Editing a minibinder against a Volucribacter peptidase domain protein

The starting design was a 64-residue minibinder, modelled with three strands lying against a Peptidase S24/S26A/S26B/S26C domain-containing protein from Volucribacter. All effects on binding were inferred from computed models of the complex and assessments of their interfaces, and nothing was measured.

Target sequence: MDPIVAMDNEKQTFSYQPMPFYTDCSHNALGKNNLVKYKLDLNLYCIKRPKQTCFIQVTNPNMLAWGIEQGDILVVEQAERLNVGDLIVLEQEEQFLLYELLNDREQEWVFMSLDAKYHSIRTQNWQGLKVLGRVTNTIHQFKPRKNLFKASVQ

Starting binder: SSDRYVVDVARVDNSVAIFFKYADGTYRVKIKQPYKPPIEIDVGKPTEPVKVKVAGKEVEFKPQ

The binder's first strand ran beside target residues Leu102 to Arg105, with hydrogen bonds from Arg4 and Tyr5 and, just before the strand, Ser2. Binder Val6, Val9, Val16, Ile18 and Phe20 covered a nonpolar patch formed by the target's Leu102, Met112 and Trp66. Binder Arg11 reached target Ser113 and Ala116, while Lys32 lay across target Ala65 and Trp66 and formed a salt bridge with Glu100. Binder Pro34 rested against target Leu64.

Each mutant was made from, and compared with, the best design so far, called the reference. All edits are to the binder.

1. Arg11Tyr + Glu48Ser was predicted to bind more tightly and became the reference. On the first strand, Tyr11 kept arginine's contact with target Ala116 and its hydrogen bond to the Ser113 backbone, and added contact with Met112. A ring with a hydroxyl plausibly suits this mix of nonpolar surface and exposed backbone. Loop position 48 stayed clear of the target, making tyrosine the likelier contributor, though it was not tested alone.

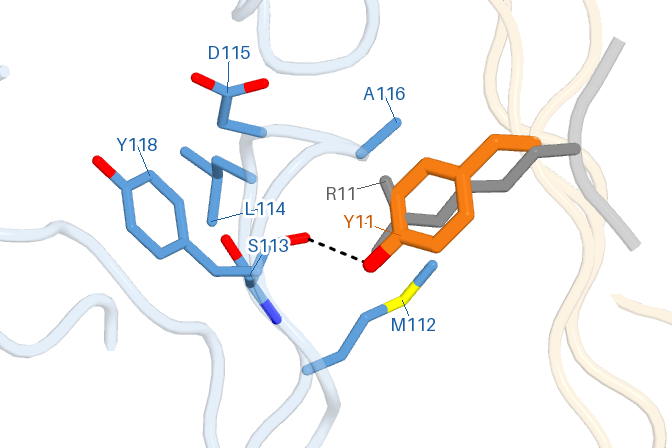
Arg11Tyr near target Met112, Ser113 and Ala116, with the old side chain in gray, the new one in orange and target residues in blue. The close-ups each come from a single predicted structure, whose polar contacts are dashed; the discussion ignores those that don't recur across predictions.

2. With Val9Phe + Val16Ala, the modelled interaction got stronger, and both edits were carried forward. Phe9 retained valine's contact with target Met112 and extended to Ser120. On the second strand, Ala16 still met target Trp66 but gave up Ala65 and Met112. The smaller residue may have made room for the larger over Met112, but their contributions could not be separated.

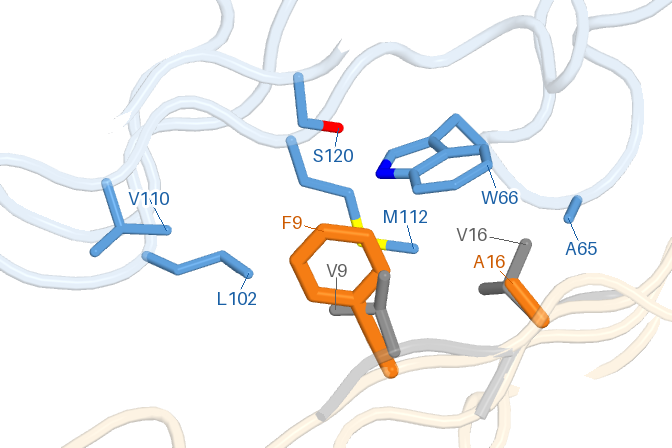
Val9Phe + Val16Ala among target Ala65, Trp66, Leu102, Val110, Met112 and Ser120.

3. Asp3Glu + Phe20Asp ranked about level with the reference, which stayed in place. Lengthening the acidic side chain at loop position 3 lost a salt bridge to target Arg105, and Asp20 lost phenylalanine's faint contact with target Leu102. Binder Tyr5 and Phe9 picked up contacts with those same target residues, which may have compensated.

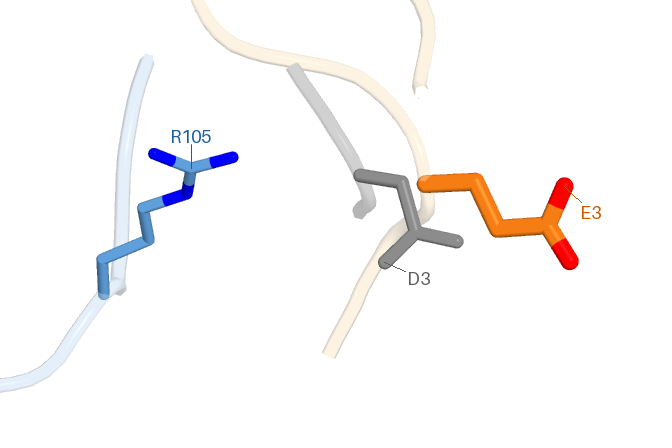
Asp3Glu beside target Arg105.

4. Tyr5Phe + Tyr11Glu was predicted to bind far more weakly and was discarded. The binder shifted on the target. Glu11 still met target Met112 but traded Ala116 and the Ser113 backbone bond for a hydrogen bond to Ser120 and a salt bridge with Arg122. Phe5 lost tyrosine's light contacts, and binder Arg4 and Val6 let go of target Leu102. The new polar pairings apparently could not make up for the original seating.

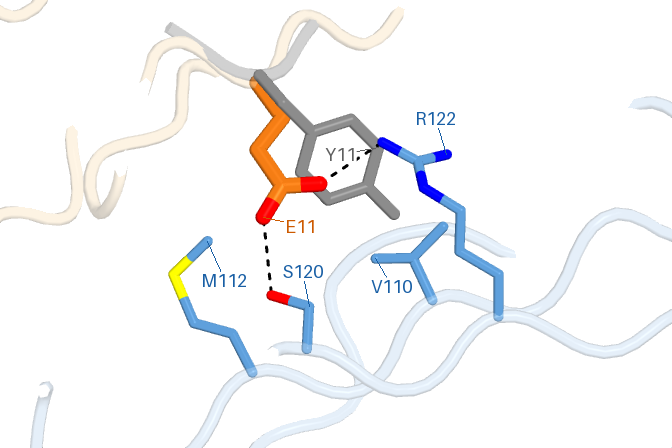
Tyr11Glu near target Val110, Met112, Ser120 and Arg122, with the old binder overlaid on the new pose.

5. Arg4Leu + Tyr11Thr also ranked far lower and was dropped. Leucine's side chain cannot donate the hydrogen bond that Arg4 made to the target's Leu102 backbone, and it only grazed Asn103 and Arg105. Thr11 kept target Ala116 but lost Met112 and the Ser113 bond, probably for lack of reach. Either edit could have contributed.

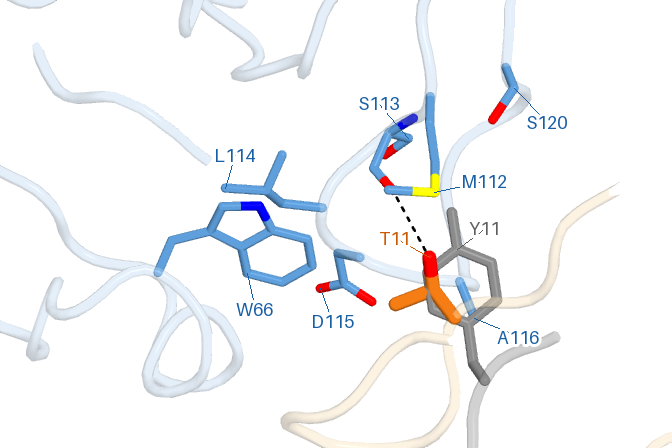
Tyr11Thr with target Trp66, Met112, Ser113, Ala116 and Ser120.

6. Gln33Thr left predicted binding essentially unchanged and was not kept. This loop residue had skimmed target Leu64 and Ala65, and threonine skimmed only Ala65, as befits a peripheral position. Binder Arg4 also lost its bond to target Leu102, suggesting that this bond was dispensable.

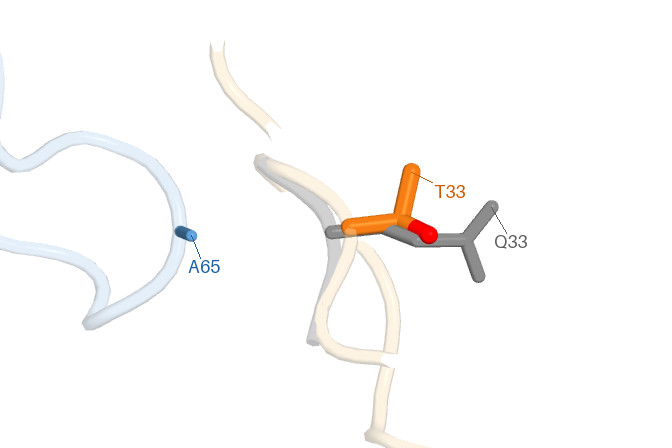
Gln33Thr next to target Ala65.

7. Val6Gln was expected to bind about as well as the reference and was set aside. Valine had contacted target Leu102, Asn103 and Val110, with a hydrogen bond from its backbone to Arg122. Polar glutamine merely brushed Asn103. New contacts from binder Phe9 to target Leu102 and from Tyr5 to Arg105 may have offset this considerable loss.

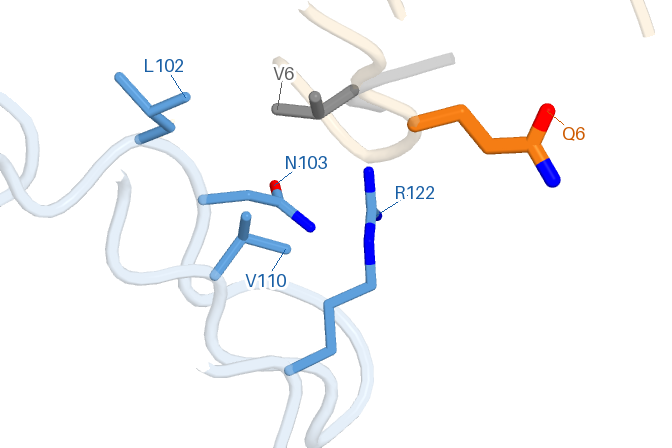
Val6Gln among target Leu102, Asn103, Val110 and Arg122.

8. Ser1Met was predicted to bind better and became the new reference. Serine had lightly touched target Asp104, while methionine made no lasting contact, so the benefit was presumably indirect. Along the first strand, binder Tyr5 settled against target Asp104 and Arg105, and Val6 formed a backbone-to-backbone hydrogen bond with Asn103, the kind that pairs strands. Earlier hydrogen bonds from binder Ser2, Arg4 and Val6 disappeared. The contacts did not reveal why methionine brought this about.

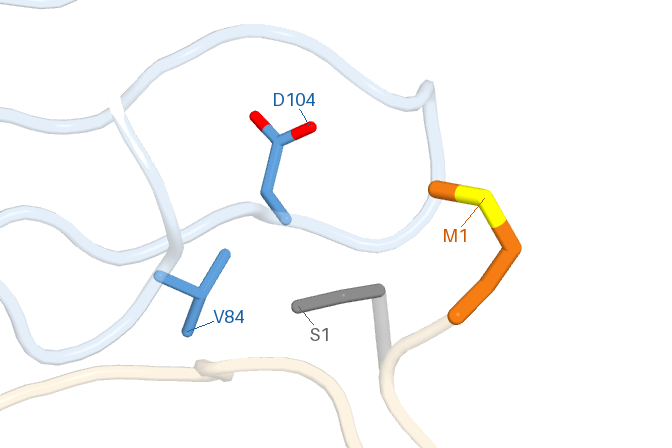
Ser1Met near target Val84 and Asp104.

9. Lys32Trp made the modelled interaction much weaker and was rejected. On the third strand, tryptophan kept lysine's contacts with target Ala65 and Trp66 and added contact and a hydrogen bond with Glu100. Farther away, however, binder Tyr5 and Val6 lost target Asp104, and the Val6 backbone bond to Asn103 broke. The bulky ring may have gained its local contacts at the expense of the first strand's fit.

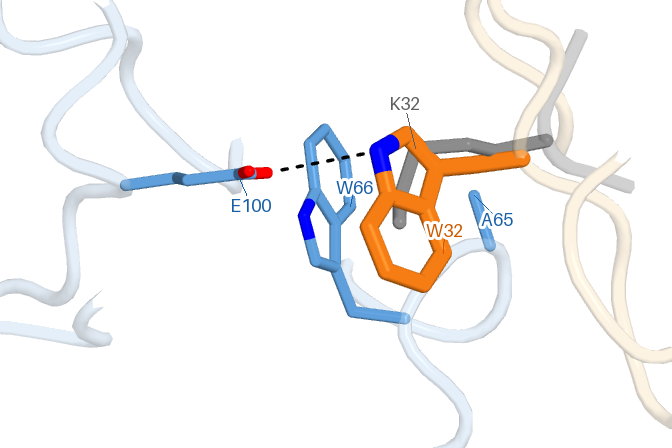
Lys32Trp against target Ala65, Trp66 and Glu100.

10. Ala16Ser + Tyr35Arg was expected to be a much weaker binder and was not adopted. Ser16 lost alanine's contact with target Trp66 and only skimmed Met112, while binder Tyr11 also lost Met112. A hydroxyl may be poorly suited to this nonpolar pocket. In the loop, Arg35 remained marginal near target Glu69 and lost tyrosine's faint contact with Leu64, so it could have shared the blame.

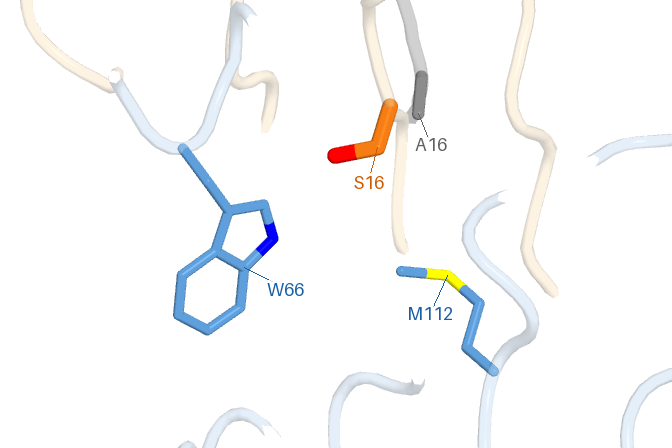
Ala16Ser beside target Trp66 and Met112.

11. Ser15Ala + Pro34Lys ranked far below the reference and was discarded. Local contacts changed little: position 15 still grazed target Ala65, and Lys34 met Leu64 as proline had. The losses were again on the first strand, at target Asn103 and Asp104. Proline restricts backbone motion, so replacing it might have loosened the loop, although this pair could not establish that.

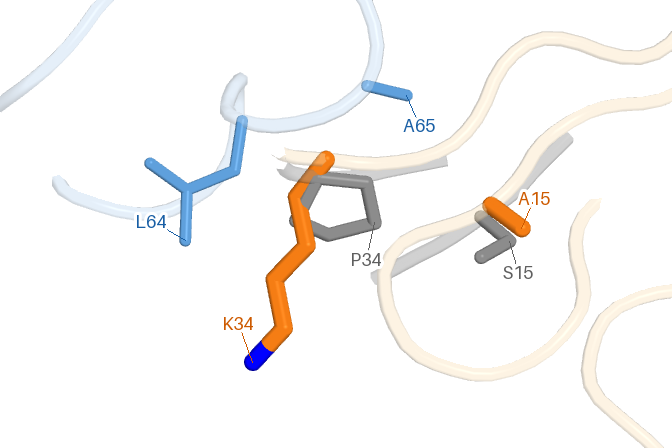
Pro34Lys + Ser15Ala near target Leu64 and Ala65.

12. For Val6Ile + Phe9Met, the prediction was much weaker binding, and the reference stood. Ile6 kept target Leu102 and Val110 but lost Asp104, and its backbone bonded to Arg122 in place of Asn103. Met9 reached the same target residues as phenylalanine, Met112 and Ser120. A flexible chain may cover them less well than a flat ring, or the larger isoleucine may have displaced the strand.

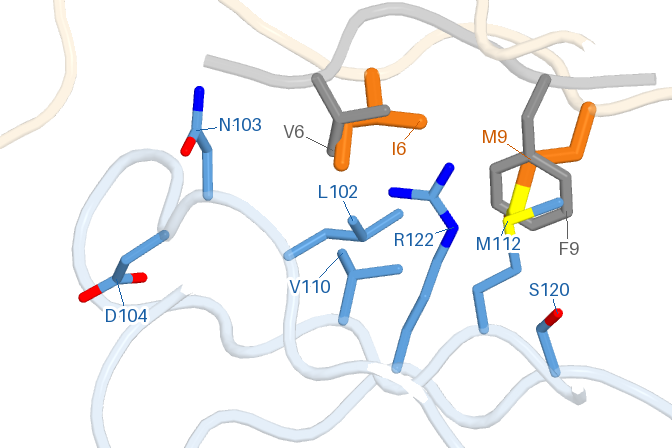
Val6Ile + Phe9Met with target Leu102, Asn103, Asp104, Val110, Met112, Ser120 and Arg122.

13. Pro34Gln was predicted to bind far worse and was dropped. Glutamine preserved the contact with target Leu64, and binder Tyr11 and Asn14 gained contacts nearby, but the first strand again lost its pairing with Asn103 and its hold on Asp104. This single edit showed that replacing proline was enough for a large predicted loss. Since both lysine and glutamine reached Leu64, proline's value probably lay in shaping the loop.

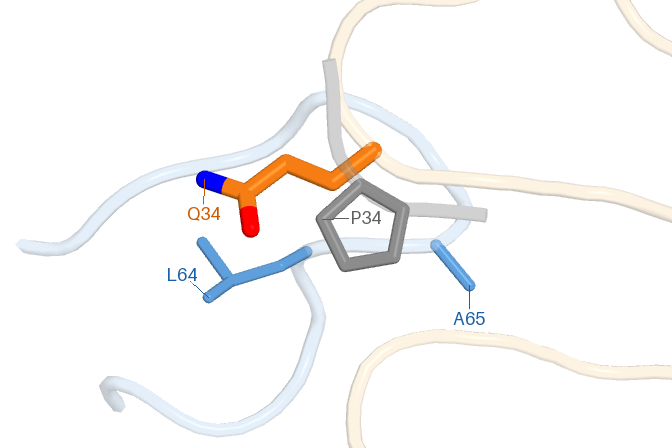
Pro34Gln beside target Leu64 and Ala65.

14. Tyr5Arg + Tyr35Met ranked lower and was not kept. Tyr5 had rested against target Asp104 and Arg105, whereas arginine only brushed Asn103 and Arg105, perhaps repelled by the latter's like charge. Neighbouring binder Val6 lost its Asn103 bond and its contacts with Asp104 and Val110. Met35 was marginal, much like the tyrosine before it, so the visible damage centred on the first strand.

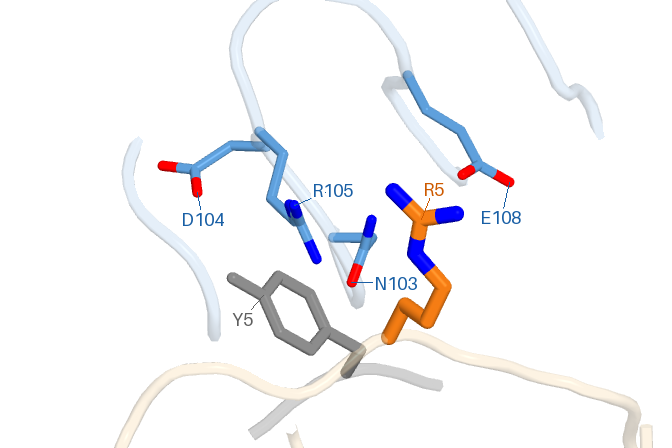
Tyr5Arg near target Asn103, Asp104, Arg105 and Glu108.

15. The modelled interaction got weaker with Ser2Ala + Phe20Leu, leaving the reference unchanged. Ala2 lost serine's slight contact with target Asn103, and the smaller Leu20 no longer reached Leu102. Losing that nonpolar contact was a plausible cost. Aspartate had been tolerated at position 20 in mutant 3, but Phe20 had then only skimmed the target, so its importance may have depended on how the binder sat.

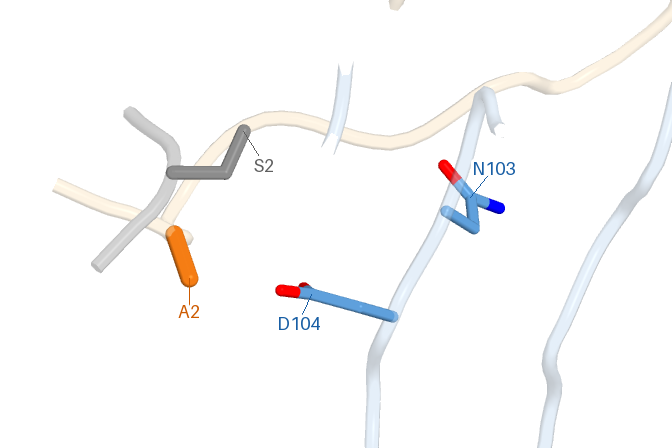
Ser2Ala beside target Asn103 and Asp104.

16. Tyr11Trp + Gln64Leu was expected to be a weaker binder and was set aside. Trp11 reproduced tyrosine's contacts with target Met112, Ser113 and Ala116, including the hydrogen bond to the Ser113 backbone. At the binder's C-terminus, Leu64 lost glutamine's contact with target Arg105, and the first strand slipped from Asn103 and Asp104 despite new bonds from Ser2 and Arg4. The terminal edit may have been responsible, though the larger ring could not be excluded.

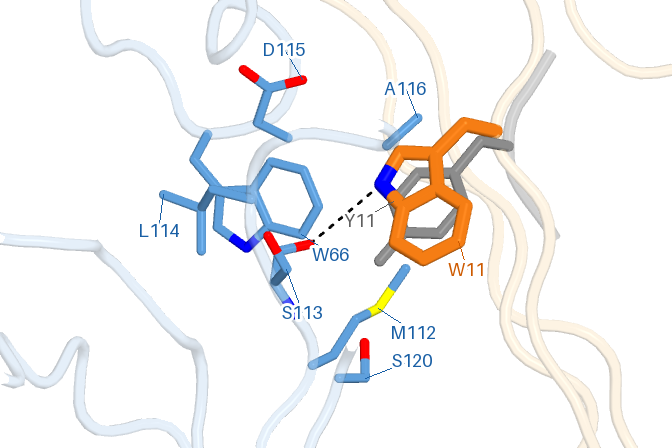
Tyr11Trp with target Trp66, Met112, Ser113, Ala116 and Ser120.

17. Tyr11Leu + Lys32Arg was predicted to bind much more weakly and was rejected. Arg32 kept the contacts with target Ala65 and Trp66 and formed a salt bridge with Glu100. Leu11, like threonine earlier, held only target Ala116, losing Met112 and Ser113. Being nonpolar was apparently not enough at position 11, although arginine's bulk at position 32 may also have mattered.

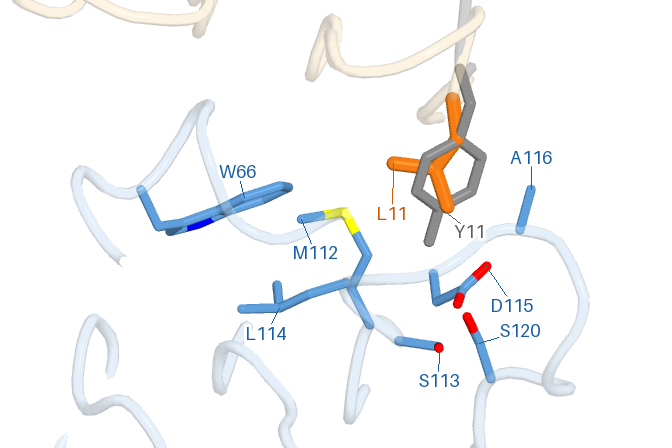
Tyr11Leu with target Trp66, Met112, Ser113, Ala116 and Ser120.

The best design was mutant 8, carrying Ser1Met + Val9Phe + Arg11Tyr + Val16Ala + Glu48Ser. It ranked far higher than the start, and its interface was predicted with confidence.

Final binder: MSDRYVVDFAYVDNSAAIFFKYADGTYRVKIKQPYKPPIEIDVGKPTSPVKVKVAGKEVEFKPQ

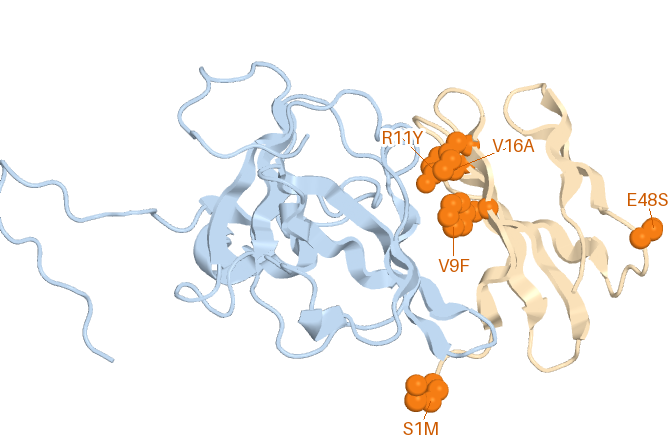
The whole final complex, with the target in pale blue, the binder in pale orange and side chains that differ from the start as orange spheres.

The predictions favored a binder that covered the target's nonpolar patch with a mix of large and small side chains: Phe9 and Ile18 at Met112, Phe20 at Leu102 and a small Ala16 at Trp66. Position 11 appeared to need an aromatic ring with a hydrogen-bond donor, able to span Met112 and Ala116 while bonding to the Ser113 backbone. Tyrosine fared best there, though every comparison included a second edit.

Along the target's Leu102 to Arg105 edge, the models favored Tyr5 against Asp104 and Arg105, Gln64 beside Arg105, and Val6 paired with the Asn103 backbone. Met1 appeared to help this arrangement indirectly, and glutamine at position 6 had been tolerated before it formed. At the target's Leu64 to Trp66 loop, they favored a slender Lys32 and a rigid Pro34.

The clearest things to avoid, on these predictions, were tryptophan at position 32 and replacing Pro34. Paired edits also argued against short or acidic residues at position 11, serine at 16 and arginine at 5. A new salt bridge or local contact was a poor guide to predicted binding when it came with a loosened first strand.